Nanobody mutations against a DUF2249 domain

The target is a DUF2249 domain-containing protein from the Terrabacteria group.

Target sequence: MSENTQTANSSQTASAPVETLDVRTIVPMNRHTLIFQTFDALSNGAAFELVNDHDPKPLYYQFAAEMPGAFTWDYIERGPAVWRVRIGKPTKATLETESGKVG

Starting nanobody, numbered sequentially along the chain: QVQLQESGGGLVQPGGSLRLSCAASGSLSILDTMGWYRQTPGNQRELVATIISVGLRLYADSLKGRFTISRENAENTVYLQMNSLKPEDTAIYYCKYKLIISRYYSIDYWGQGTQVTVSS

All structures and outcomes here come from computational prediction, and none has been measured in an assay.

Problem. Round 1 makes the binder mutations L56->E in CDR2 and I100->M and R103->E in CDR3. The starting design has no reliable placement on the target, so the old residues have no assignable partners. What happens?

Solution. The modelled interface deteriorates. The variant's placement is also uncertain, so contacts cannot explain the result. The starting design remains the running best.

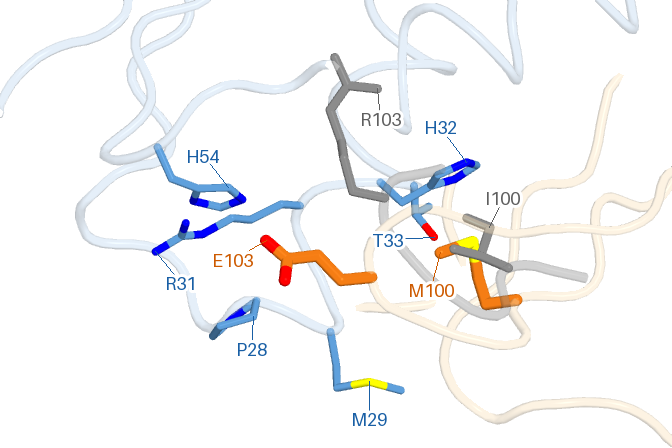
R103->E and I100->M near target R31, H32 and T33, with the old binder laid onto the new pose, old side chains gray, new ones orange and target residues blue. Only one of the repeated predictions is pictured each time, with dashes for its possible hydrogen bonds; the text goes by what most predictions agree on, which may be fewer bonds.

Problem. Round 2 tries I52->N and V54->W in CDR2, again without known contacts. How does this polar and aromatic pair fare?

Solution. The pair is predicted to be tolerated, leaving things about level. With neither design reliably docked, this says little about either position, and the mutations are not kept.

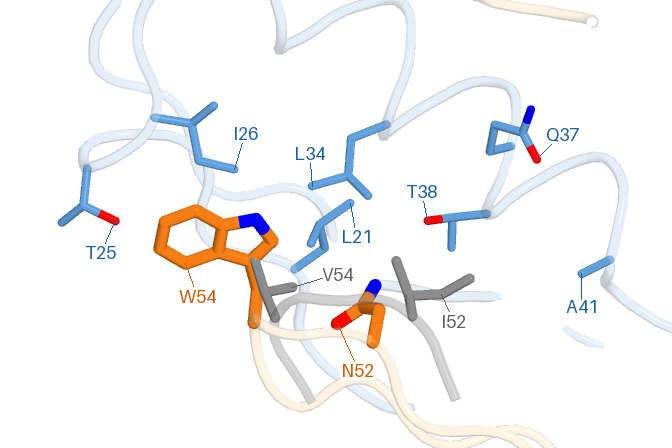
V54->W and I52->N near target L21, I26, L34 and T38.

Problem. Round 3 makes the binder mutation T33->M in CDR1, where the threonine has no established partner. What does a longer side chain do?

Solution. The modelled interface improves, and a defined pose emerges. Binder M33 rests against Q37 and A41 on a target helix, probably because flexible, nonpolar methionine reaches a surface that threonine cannot. This becomes the running best.

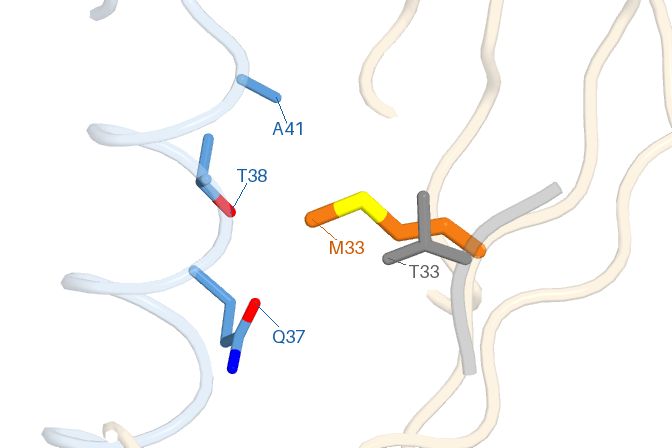
Binder T33->M beside target Q37, T38 and A41.

Problem. Round 4 combines V54->I in CDR2 with K98->P and Y105->F in CDR3. V54 contacts target I26 and L34, while K98 and Y105 only graze target Q37. What is the effect?

Solution. The set is predicted to be severely damaging, and the pose becomes unreliable. Proline may distort the base of CDR3, or isoleucine may crowd its neighbours, but the causes cannot be separated.

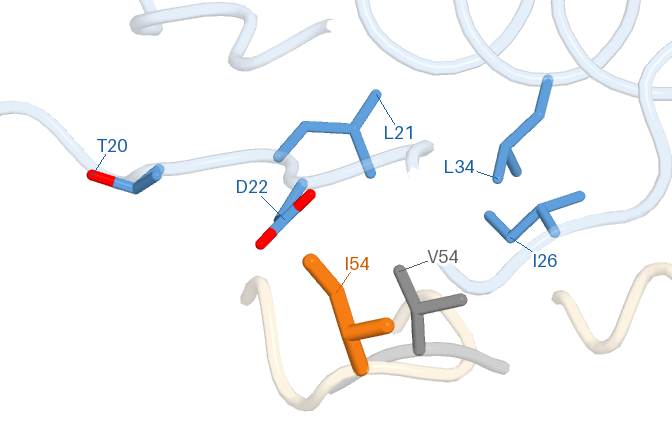
V54->I near target L21, I26 and L34.

Problem. Round 5 tests L31->R in CDR1. The leucine lies against N30 and L34 of the target helix. How does arginine compare?

Solution. The modelled interface deteriorates sharply, leaving no dependable pose. This lone mutation suggests that the patch around target L34 suits a nonpolar partner better than a long, charged one.

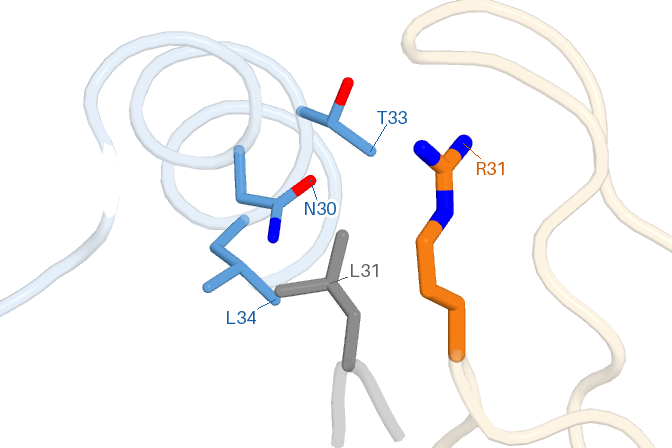
L31->R beside target N30, T33 and L34.

Problem. Round 6 makes R103->L and Y104->G in CDR3. R103 touches target F36 and has a backbone hydrogen bond with target Q37, while Y104 hydrogen-bonds to target E66. What follows?

Solution. These mutations are predicted to be damaging, and the docking becomes uncertain. Neither replacement has a side chain that can donate a hydrogen bond, and glycine may also loosen the loop. Either could contribute.

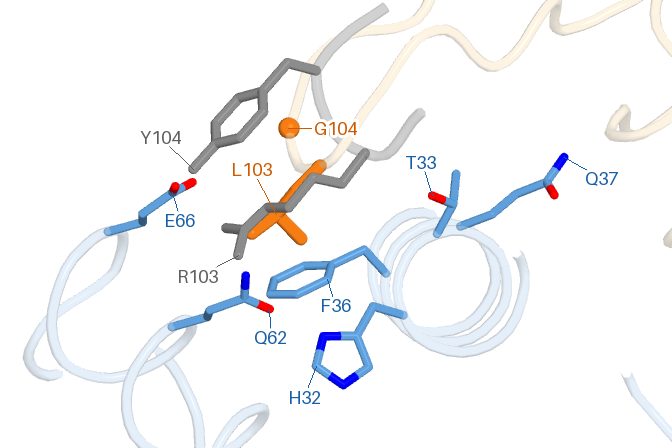
R103->L and Y104->G near target F36, Q37, Q62 and E66.

Problem. Round 7 pairs L56->K with L58->I in CDR2. L56 nestles among target E19, T20, L21, T38 and F48, and L58 meets target A41 and L42. How does the design respond?

Solution. The modelled interface deteriorates greatly and has no trustworthy pose. Although target E19 is nearby, placing lysine's charge beside L21 and F48 is probably costly. The isoleucine's share is unknown.

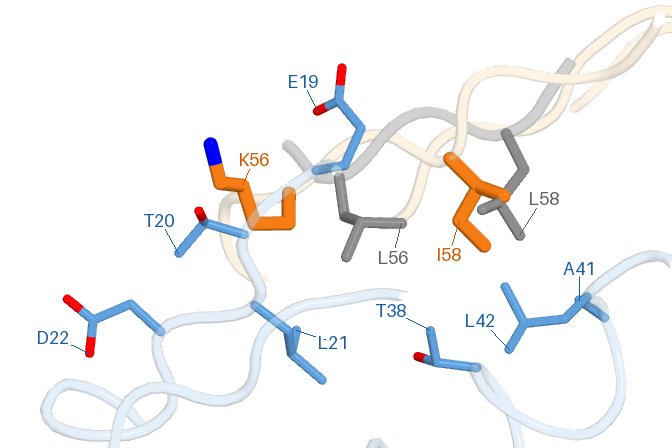
L56->K and L58->I near target E19, L21, T38 and A41, with the variant laid onto the earlier pose.

Problem. Round 8 introduces G55->L and R57->G in CDR2 and R103->G in CDR3. G55 brushes target E19, with which R57 forms a salt bridge and a backbone hydrogen bond. R103 engages target F36 and Q37. What is the result?

Solution. The combination is predicted to be highly damaging, with no settled placement. Removing the arginines eliminates a salt bridge and side-chain packing, and leucine may strain a turn that glycine accommodates.

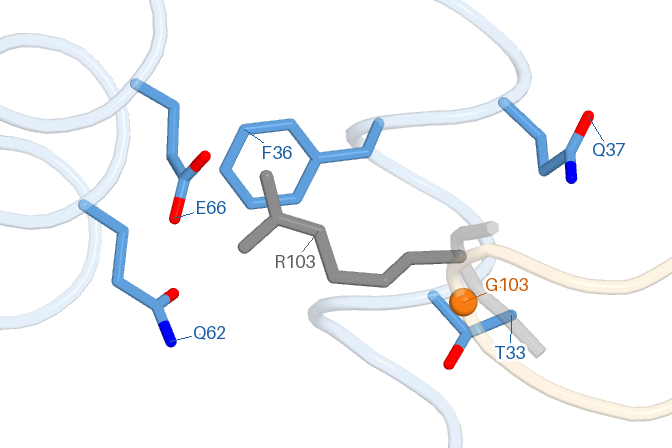
R103->G near target F36, Q37 and E66, with the variant laid onto the earlier pose.

Problem. Round 9 tries L56->S in CDR2 and I100->H in CDR3. L56 occupies the site around target L21 and F48, and I100 leans on target Q37. How do more polar residues fare?

Solution. The modelled interface deteriorates heavily, and the pose is again unresolved. Serine probably leaves the leucine's site underfilled, though the histidine may also matter.

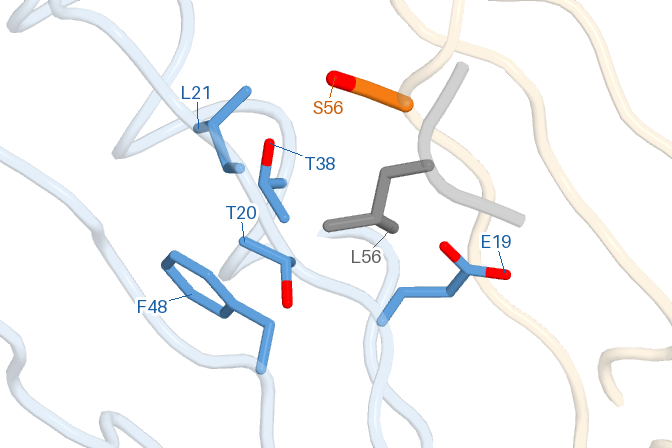
L56->S beside target E19, T20, L21, T38 and F48.

Problem. Round 10 makes R57->E and L58->W in CDR2. R57 is paired with target E19, and L58 contacts target A41 and L42. What do the charge reversal and added bulk do?

Solution. Together they are predicted to be very damaging, and no credible pose remains. Glutamate would be expected to repel target E19, while tryptophan may be too large for the leucine's space.

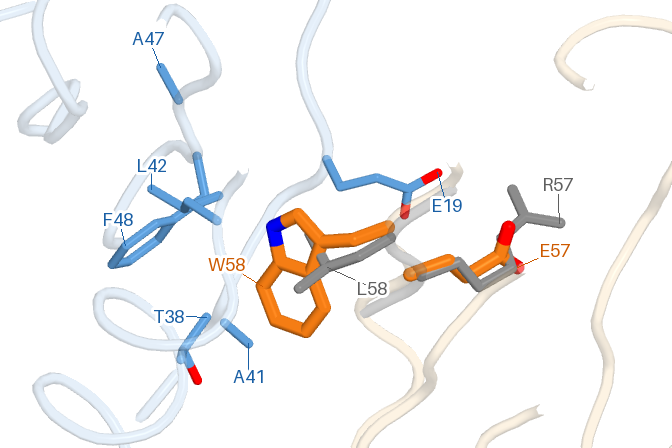
L58->W and R57->E near target E19, A41 and L42, with the variant laid onto the earlier pose.

Problem. Round 11 combines L56->M in CDR2 with Y104->H in CDR3. L56 touches target E19, T20, L21, T38 and F48, and Y104 hydrogen-bonds to target E66. What happens?

Solution. The pair is predicted to be advantageous and joins M33 in the running best. M56 retains the leucine's partners, while H104 keeps the bond to E66 and also meets target F36. Binder R103 gains contact with target H32, and Y105 gains a backbone hydrogen bond with target Q37. Methionine preserves nonpolar character and the smaller ring may seat CDR3 better, but neither is tested alone.

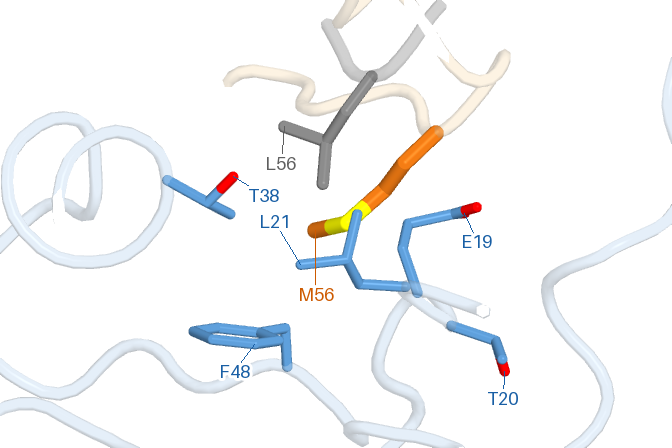
L56->M among target E19, T20, L21, T38 and F48.

Problem. Round 12 tests I52->Q in CDR2 and S102->R in CDR3. I52 sits against target L34 and T38, and S102 has a backbone hydrogen bond with target Q37. What is the outcome?

Solution. The modelled interface deteriorates markedly, despite new polar contacts. Q52 still touches L34 and now hydrogen-bonds to T38, R102 keeps the backbone bond, and R103 forms a salt bridge with target D40. However, binder M33 loses target Q37 and A41, and R103 loses target H32. The lost packing may outweigh the new bonds.

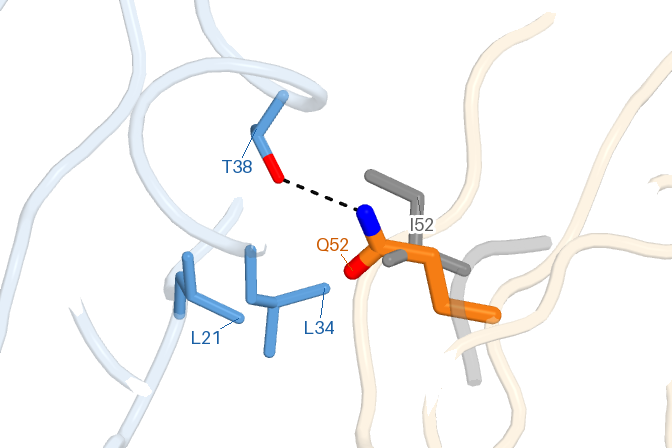
I52->Q near target L21, L34 and T38.

Problem. Round 13 brings together D32->N in CDR1, L58->I in CDR2 and I100->M in CDR3. D32 has no persistent partner, L58 now touches target A41, and I100 contacts target Q37. How does this set fare?

Solution. The modelled interface improves, and all three enter the running best. M100 reaches target L34 as well as Q37, I58 stays on A41, and N32 still has no steady contact. Binder L31 gains contact with target L34, V54 with target L21, and R57 a backbone hydrogen bond with target E19. R103 gives up its contact with target T33 and its hydrogen bond to target Q62.

Better nonpolar packing is a plausible reason, though no mutation can take sole credit. The presence of I58 here makes K56 the likelier cause of the decline in round 7.

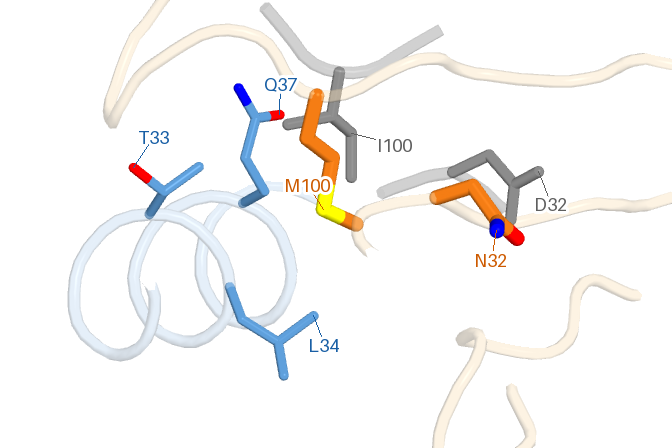
I100->M and D32->N near target T33, L34 and Q37.

Problem. Round 14 makes I30->M in CDR1 and M100->N and R103->H in CDR3. I30 contacts target I26, and M100 covers target L34 and Q37. R103 touches target H32, F36 and Q62, with a backbone hydrogen bond to Q37 and a salt bridge to E66. What follows?

Solution. The set is predicted to be strongly damaging, and the binder's position becomes uncertain. Asparagine offers less nonpolar surface, and histidine lacks arginine's reach and dependable charge. These are likely costs, while the part played by M30 is unclear.

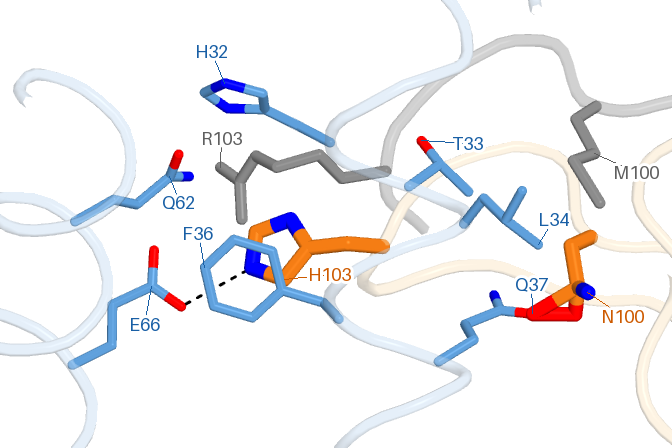
R103->H and M100->N near target H32, L34, F36, Q37 and E66.

Problem. Round 15 pairs I52->W in CDR2 with M100->L in CDR3. I52 lies against target L34 and T38, and M100 against target L34 and Q37. What do these hydrophobic exchanges do?

Solution. The modelled interface deteriorates substantially. W52 keeps the isoleucine's partners, adds target A41 and hydrogen-bonds to T38, but L100 touches only Q37. Binder L31 loses target L34, V54 loses target L21, and R57 loses its backbone bond to target E19. The bulky ring may push neighbouring residues off the target, and leucine may lack methionine's reach.

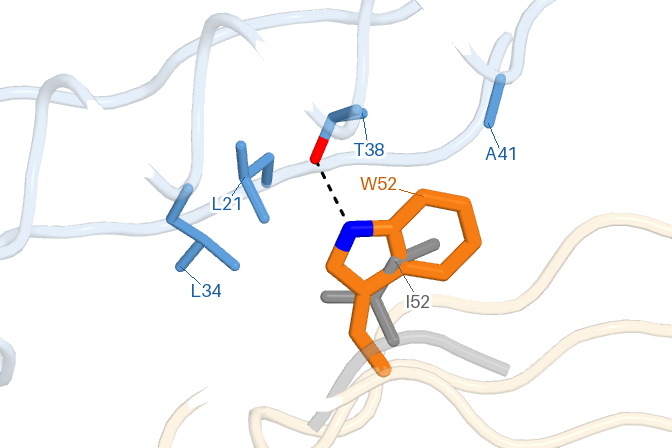
I52->W beside target L21, L34, T38 and A41.

Problem. Round 16 tries S102->R and S106->T in CDR3. S102 makes its backbone hydrogen bond with target Q37, which S106 only skims. How does the design respond?

Solution. The pair is predicted to be severely damaging. T106 contacts Q37 more fully and R103 gains a backbone hydrogen bond with target T33, but R102 loses the Q37 bond and merely brushes T33. R103 also loses target H32, H104 loses target F36, and R57 loses its backbone bond to target E19. Both variants containing R102 lose the H32 contact, suggesting that a large residue here shifts CDR3, although it is never tested alone.

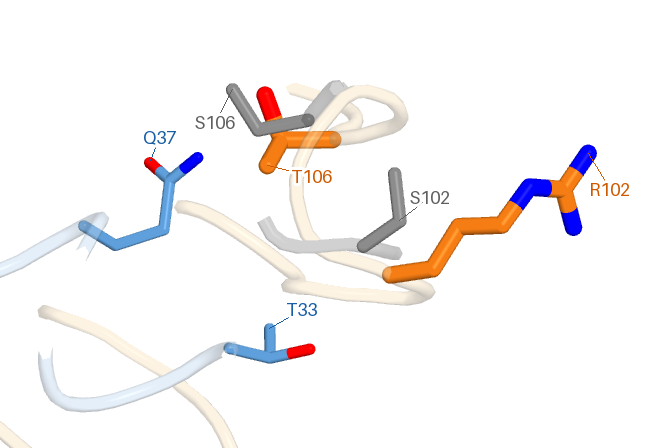
S102->R and S106->T near target T33 and Q37.

The best design overall comes from round 13 and carries D32->N, T33->M, L56->M, L58->I, I100->M and Y104->H. Its modelled interface is greatly improved over the start and is confidently predicted.

Final sequence: QVQLQESGGGLVQPGGSLRLSCAASGSLSILNMMGWYRQTPGNQRELVATIISVGMRIYADSLKGRFTISRENAENTVYLQMNSLKPEDTAIYYCKYKLMISRHYSIDYWGQGTQVTVSS

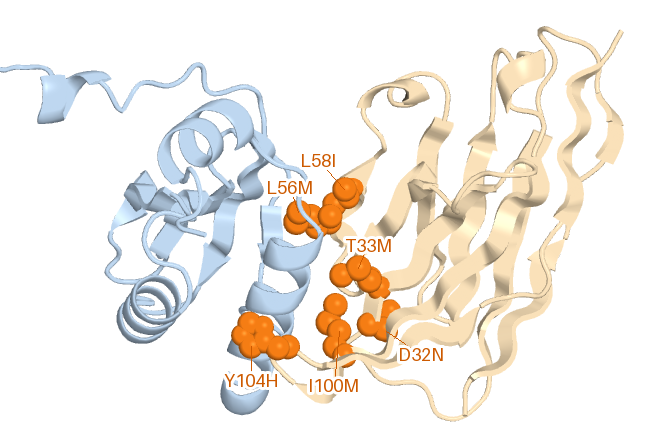
The final complex, with the target pale blue, the binder pale orange and side chains that differ from the start as orange spheres.

The predictions favor nonpolar coverage of the target helix from N30 to A41 and the adjoining surface at L21, I26 and F48. Binder L31, I52, V54 and M100 gather around target L34, while I30 covers target I26, and M33 and I58 meet target A41. Binder position 56 suits methionine or leucine beside target L21 and F48. The clearest single-mutation evidence supports methionine at 33 and leucine over arginine at 31.

Around this packing, the predictions favor binder R57 opposite target E19, and R103 and H104 opposite target F36 and E66. Binder S102, R103 and Y105 make backbone hydrogen bonds with target Q37, an arrangement that a small residue at 102 may help preserve.

They disfavor charge at binder positions 31 and 56, small or polar replacements at 56 and 100, tryptophan at 52 or 58, arginine at 102, and loss of either R57 or R103, though most of this evidence comes from combined mutations. An added hydrogen bond or salt bridge is not predicted to help when the surrounding packing is lost.